# Designing a minibinder against a Rieske domain

The target is a Rieske domain-containing protein from Gemmataceae, possibly just one domain of it: MNLAISPTRMVSVRVCRVDELPIGLGRAFEIGGQSVAIFRTRSERIFALANRCPHKGGPLADGMLAGESVVCPMHSFRFDPQDGACDQPGICAVTTYPVDVVADEVFVQMPQE

The starting design is a 68-residue minibinder: GPRRFRISFPLEKPDPPTPADIRQMRKVLANYEVKEMVQKDGVAYVTVLDVKEGDEFPEGVEVEEIEN

This is the structural model for those sequences.
């Protein structure tokens, strides 16, 4: 099906090895001009989010996981790493990026536009 | 089962916390499974699991076991 608007292309960007990610804390990466926060859970799931809290712009990578929620270091708002939804009413979801792990290497799927 | 503790971090500046306060919290909390974090009245209260007898904390940081 051809649409009037072409779909956004995604590129897979190698970021780091899994063992470079601290469990329960975030790390910031610059990927294609975007600051991306990457988290590794105790269950070994890896999530990537935009590194800017939609509330007041706080760096999510400076936060931590509480359970499997990302907690912004500024005001402790919680974000679901799967869809970026905030636990506070009226706060926009944060952008999430799909992550693949291949042979202990972390790849983030970034839009190319 | 896992024992629950509340770690209380006094903040120099509560809204928003300073980079130094954030770095201190991250250094301490890297050692524990964090279950909850809230800020109130210039203090960050963090619920963690399984603080061990003899674990050390920076001056001003308080820890107490809590019940559910």
């Amino acid at each position: 099906m051809n649409l009037a608007i072409s779909p956004t292309r995604m590129v897979s960007v190698r970021v780091c090895r899994v063992d470079e990610l601290p469990i329960g804390l975030g790390r910031a990466f610059e990927i294609g001009g975007q600051s991306v926060a990457i988290f590794r859970t105790r269950s070994e799931r890896i999530f990537a989010l935009a590194n800017r809290c939609p509330h007041k712009g706080g760096p999510l990578a400076d936060g931590m996981l509480a359970g499997e929620s990302v907690v912004c270091p500024m005001h402790s708002f919680r974000f679901d790493p799967q869809d970026g939804a905030c636990d506070q009413p009226g706060i926009c979801a944060v952008t999430t990026y799909p992550v693949d792990v291949v042979a202990d290497e972390v790849f983030v799927q970034m839009p190319q536009e | 089962g896992p024992r629950r503790f509340r770690i209380s971090f006094p903040l120099e500046k509560p809204d928003p916390p300073t980079p130094a306060d954030i770095r201190q919290m991250r250094k301490v909390l890297a050692n524990y499974e964090v279950k909850e974090m809230v800020q109130k009245d210039g203090v960050a209260y963090v619920t963690v699991l399984d603080v061990k007898e003899g674990d050390e904390f920076p001056e001003g940081v308080e820890v107490e076991e809590i019940e559910n």

All structures and binding outcomes here come from computation, not measurement.

The site spans the target's helical A61 and D62, strand residues M64, L65, A66, V71, S76 and R78, and loop residues L25, G26, R42, G63, G67 and P73 to H75. Below, target residues are labelled as such; all others are the binder's. Each variant is compared with the reference, the best design so far.

## 1. L29A/E56V

L29, in helix 1, lies against target M64; loop residue E56 has no stable contact. The variant is predicted to bind the target better and becomes the reference.

A29 meets target L25, and the backbones of A29 and A30 hydrogen-bond to target R42. A smaller side chain may let the helix settle closer, though V56, still out of contact, could contribute.

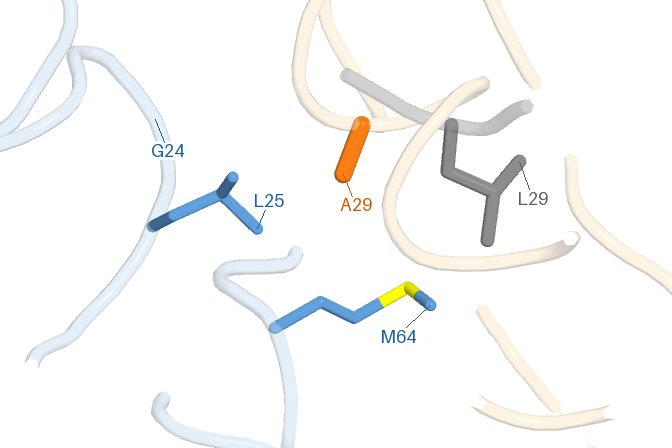
L29A beside target G24, L25 and M64, with the old side chain gray, the new one orange and target residues blue. These views use one predicted model apiece and draw its polar contacts as dashes; the text goes by what most predictions agree on, which may be fewer bonds.

## 2. P17I/I22V

Loop residue P17 touches target M74, and I22 in helix 1 touches target P73. In the prediction, this looks like neither a better nor a worse binder, and the reference stays.

I17 forms a backbone hydrogen bond with target M74 and V22 keeps its partner, but M37 leaves target M64 and V71. Gains and losses may cancel.

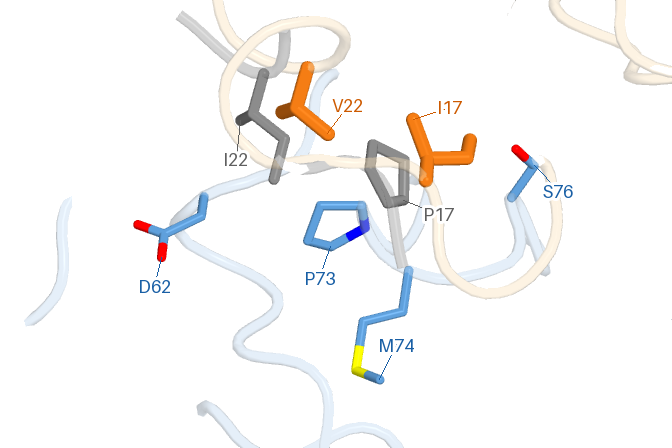
P17I/I22V with target D62, P73, M74 and S76.

## 3. R26I/A29Q

R26, in helix 1, rests against target L25 and D62 and hydrogen-bonds to the backbone of target G26, A61, D62 and G63. A29 contacts target L25 and R42. Predicted binding after these mutations is far weaker.

The variant cannot be placed reliably. Isoleucine's side chain cannot replace arginine's hydrogen bonds, a plausible cause, but glutamine may also crowd position 29.

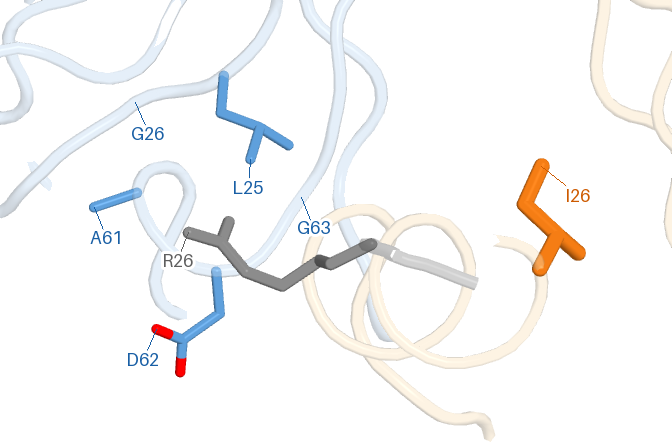
R26I, overlaid on the reference pose, with target L25, G26, A61, D62 and G63.

## 4. M25Y/E33N

M25, in helix 1, grazes target M64, while loop residue E33 lies against target R42. The variant is predicted to bind worse.

Y25 contacts target M64 and P73, hydrogen-bonding to the latter's backbone. However, I22 loses target P73, R26 loses target D62, and N33 hardly reaches target R42. The ring may displace its neighbours, and asparagine gives up a charge suited to arginine.

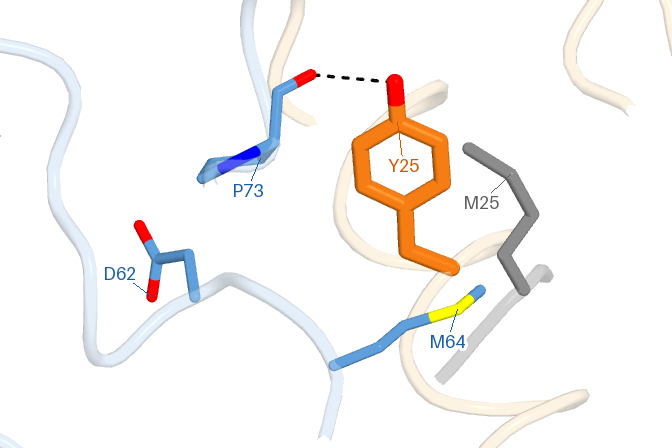
M25Y with target D62, M64 and P73.

## 5. Q24K/M37Y

Q24, in helix 1, has no lasting contact; M37, in strand 2, sits against target M64, V71 and S76. The modelled variant looks like a worse binder than the reference.

K24 stays clear. Y37 adds a hydrogen bond to the backbone of target P73, but P17 and I22 lose their contacts and R26 loses its bond to target D62. Again, a bulky ring seems to cost more than it gains.

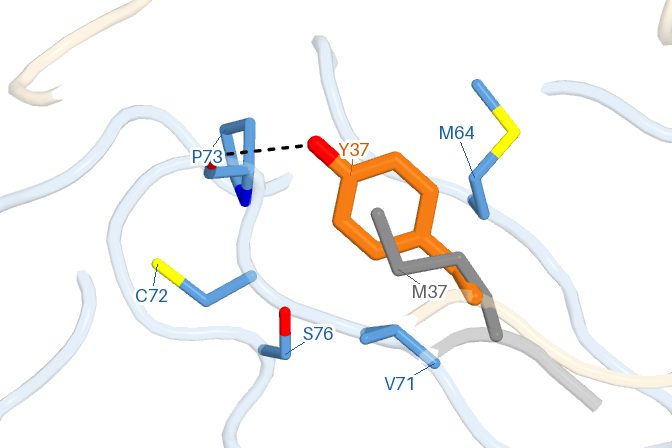
M37Y with target M64, V71, C72, P73 and S76.

## 6. K35L/V38A

In strand 2, K35 brushes target A66 and G67, and V38 brushes target S76 and R78. Computed binding is about the same, so neither mutation is kept.

The new residues remain peripheral, which may explain their tolerance. The bonds from A29 and A30 to target R42 disappear without evident cost.

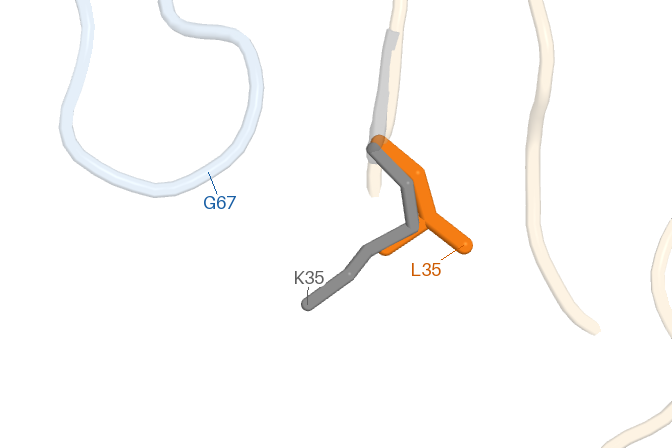
K35L beside target G67.

## 7. D15L/E33Q

Loop residue D15 hydrogen-bonds to target H75, and E33 contacts target R42. The variant is expected to bind the target worse.

Both partners remain in contact, but L15 cannot make the hydrogen bond, and R26 loses its bond to target D62. Removing either carboxylate could be responsible.

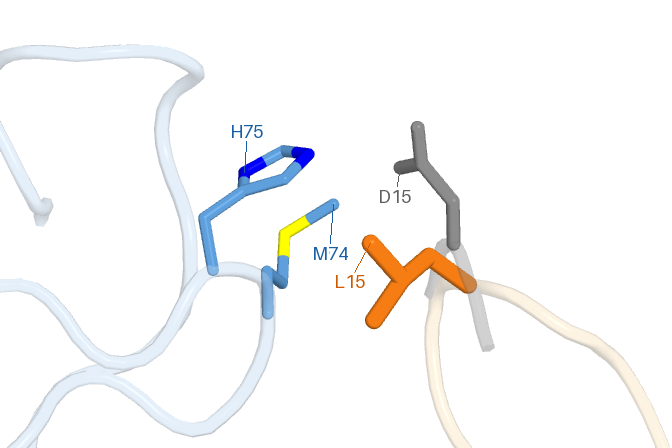
D15L with target M74 and H75.

## 8. K35I/V43I

K35 lightly touches target A66 and G67; V43, in strand 3, has no regular target contact. This looks like a better binder in the prediction and becomes the reference.

I35 only skims target A66, G67 and R78, I43 stays clear, and A29 and A30 lose their bonds to target R42. Contacts do not explain the gain. Isoleucine favors strands, so it may steady the binder's sheet.

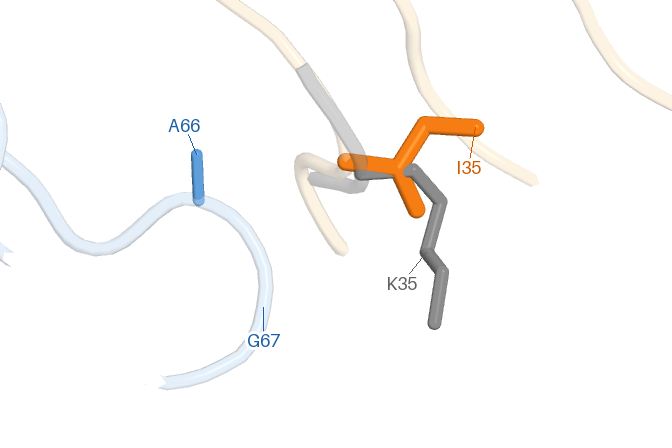
K35I with target A66 and G67.

## 9. R26Y/E36K

R26 hydrogen-bonds to the backbone of target G26, A61 and G63. E36, in strand 2, just reaches target A66 and R78. Binding is predicted to be far weaker.

No dependable pose emerges. Tyrosine probably cannot reproduce arginine's spread of hydrogen bonds, and K36 brings positive charge near target R78.

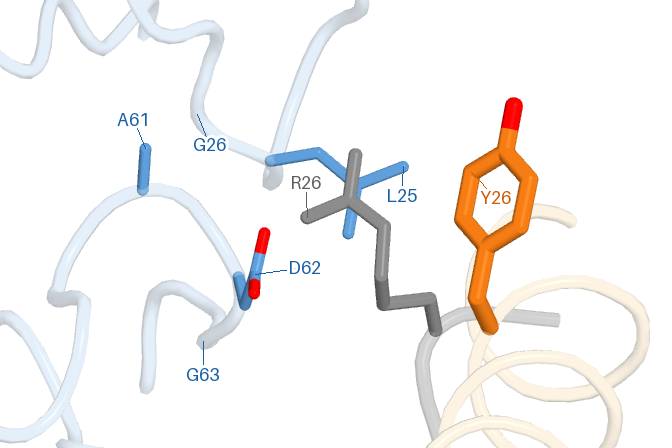
R26Y, overlaid on the reference pose, with target L25, G26, A61, D62 and G63.

## 10. I35D/Q39R

I35 sits at the interface's edge. Q39, also in strand 2, hydrogen-bonds to target S76 and the backbone of target P73. The variant is predicted to bind much worse.

R39 keeps target S76 but shifts to target M74 and H75, while M37 loses target V71. Arginine may be too long here, and aspartate, a poor strand former, may unsettle the sheet.

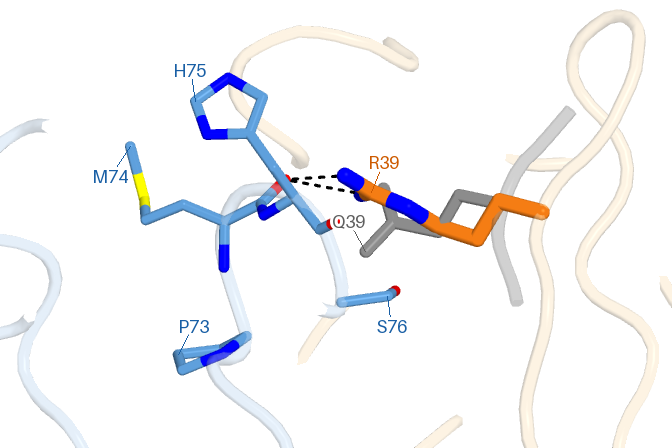
Q39R with target P73, M74, H75 and S76.

## 11. A29F/V38A

A29 now nestles against target L25 and M64; V38 grazes target S76. As modelled, this looks like a far worse binder than the reference.

F29 keeps target M64 but loses target L25. Since V38A was tolerated in variant 6, the likelier cause is a ring too large for position 29.

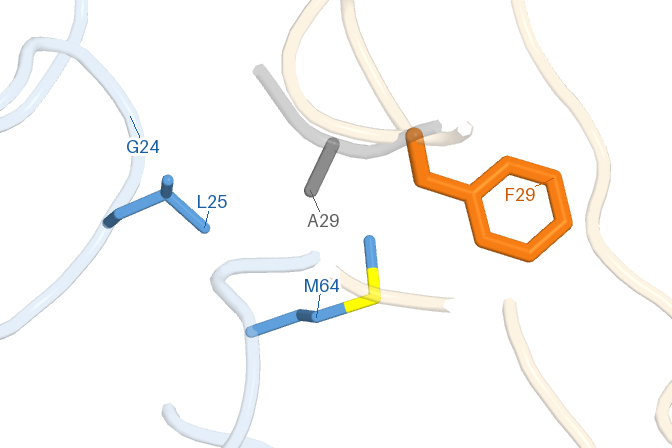
A29F with target G24, L25 and M64.

## 12. R26K/V34A

R26 bonds to the target's backbone. Loop residue V34 lies against target M64 and A66 and makes a backbone hydrogen bond with target G67. Predicted binding is weaker.

K26 forms a salt bridge with target D62 but loses arginine's backbone bonds. A34 keeps the bond to target G67 without the nonpolar contacts. Either loss could matter; charge alone may not replace arginine.

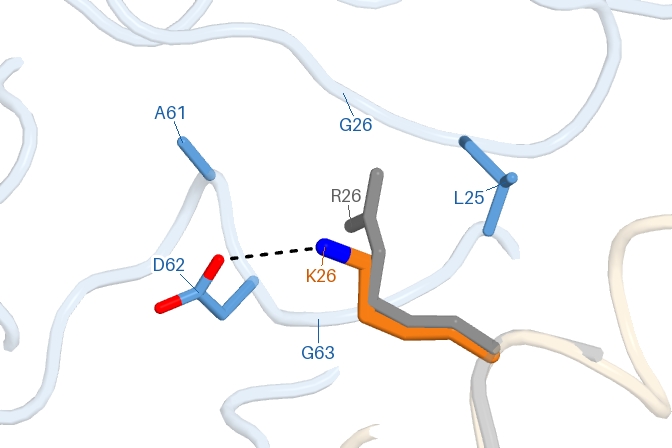
R26K with target L25, G26, A61, D62 and G63.

## 13. D15L/V34W

D15 bonds to target H75, and V34 covers target M64 and A66. The variant is computed to bind far worse.

Its placement is uncertain. D15L came with a smaller loss in variant 7, suggesting that tryptophan overfills valine's space.

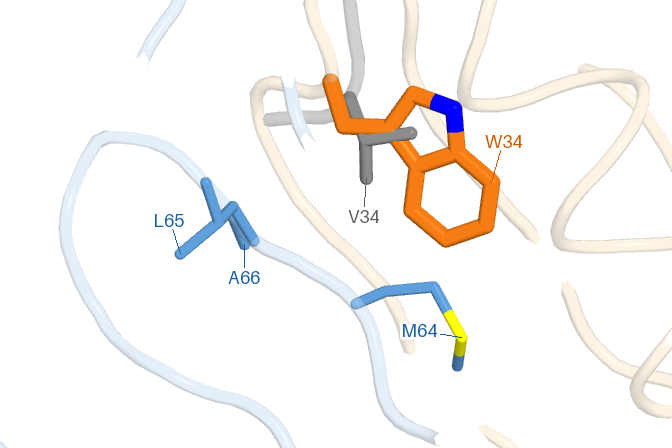
V34W with target M64, L65 and A66.

## 14. I22E/M37Q

I22 touches target D62 and P73, and M37 touches target M64 and V71. This looks like a much worse binder in the prediction.

No convincing complex forms. Both mutations put polar groups against nonpolar surface, and E22 may also be repelled by target D62.

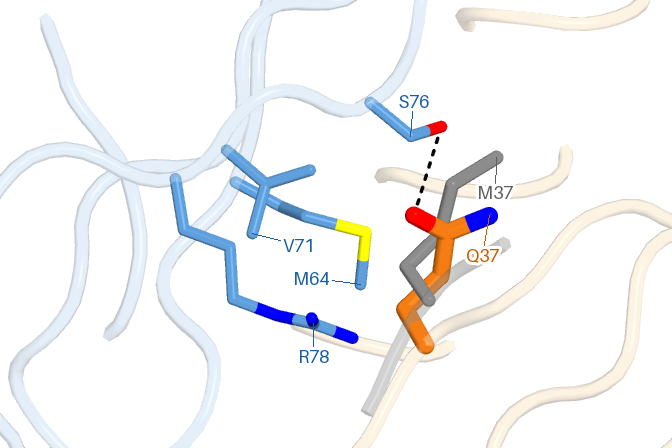
M37Q with target M64, V71, S76 and R78.

## 15. I35E/E36I

Both old residues skim target A66 and R78, and I35 also skims target G67. Modelled binding is far weaker.

These light contacts persist and A29 trades target L25 for target R42, which hardly explains so large a loss. As in variant 10, an acid at position 35 is suspect, though neither variant isolates it.

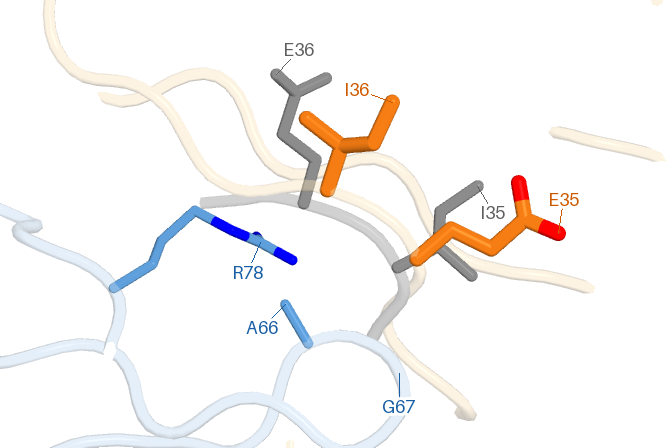
I35E/E36I with target A66, G67 and R78.

## 16. A29Y/Q39E

A29 contacts target L25 and M64; Q39 bonds to target P73 and S76. The variant is predicted to bind far worse.

It has no trustworthy pose. Tyrosine probably crowds position 29, and glutamate lacks the amide that can donate a hydrogen bond to a backbone carbonyl.

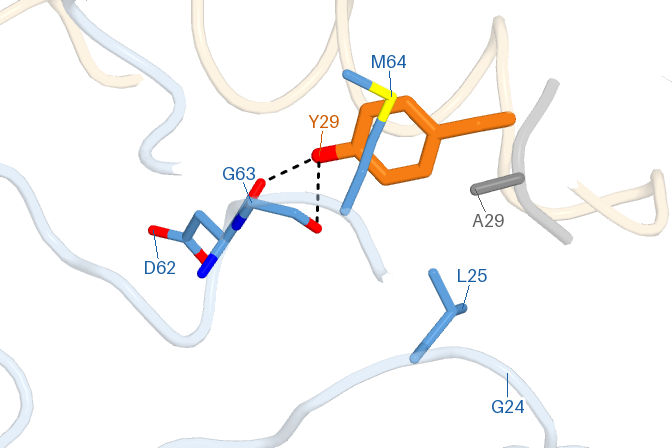
A29Y with target G24, L25, D62, G63 and M64.

## 17. Y32K/E36M

Loop residue Y32 bonds to target R42 through its backbone, and E36 brushes target A66 and R78. The computed variant looks like a better binder and becomes the reference.

K32 and M36 keep those contacts, while M25 gains target P73 and A29 loses target L25. These small shifts do not clearly explain the gain or single out either mutation.

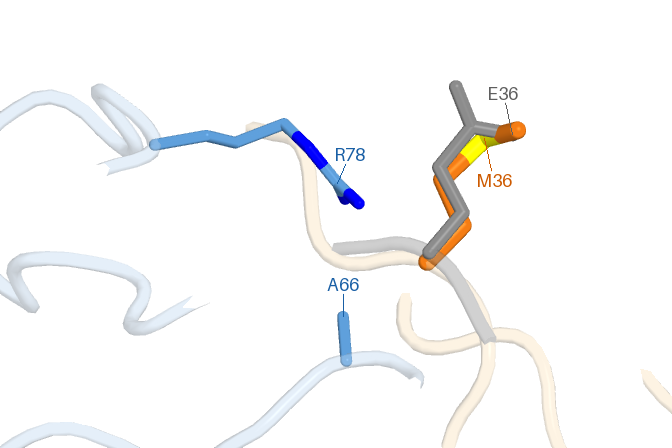
E36M with target A66 and R78.

## What this target wants

The best design, variant 17, carries L29A/Y32K/K35I/E36M/V43I/E56V: GPRRFRISFPLEKPDPPTPADIRQMRKVAANKEVIMMVQKDGIAYVTVLDVKEGDVFPEGVEVEEIEN

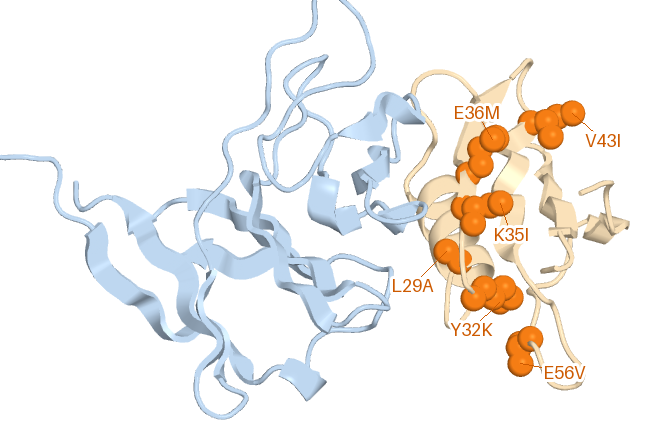
The final complex, with the target pale blue, the binder pale orange and side chains that differ from the start as orange spheres.

This design is predicted to bind far better than the start, with a confidently modelled interface. Because mutations came in pairs, individual preferences remain inferences.

The predictions favor arginine at 26, bonding to the backbone of target G26 and A61 to G63, and a small residue at 29. They favor moderately sized nonpolar side chains around target M64, A66, V71 and P73, supplied by I22, M25, V34 and M37, with the backbone of V34 bonded to target G67. P16 and P17 cover target M74.

At the polar positions, they favor D15 for target H75, Q39 for target P73 and S76, and E33, which ends in a salt bridge with target R42. The improvements leave these anchors in place and largely alter the periphery.

The predictions argue against replacing R26, adding aromatic bulk at 25, 29, 34 or 37, placing polar residues at 22 or 37, and putting an acid at 35 or a charge at 39. An added contact is little help if it disturbs those already made.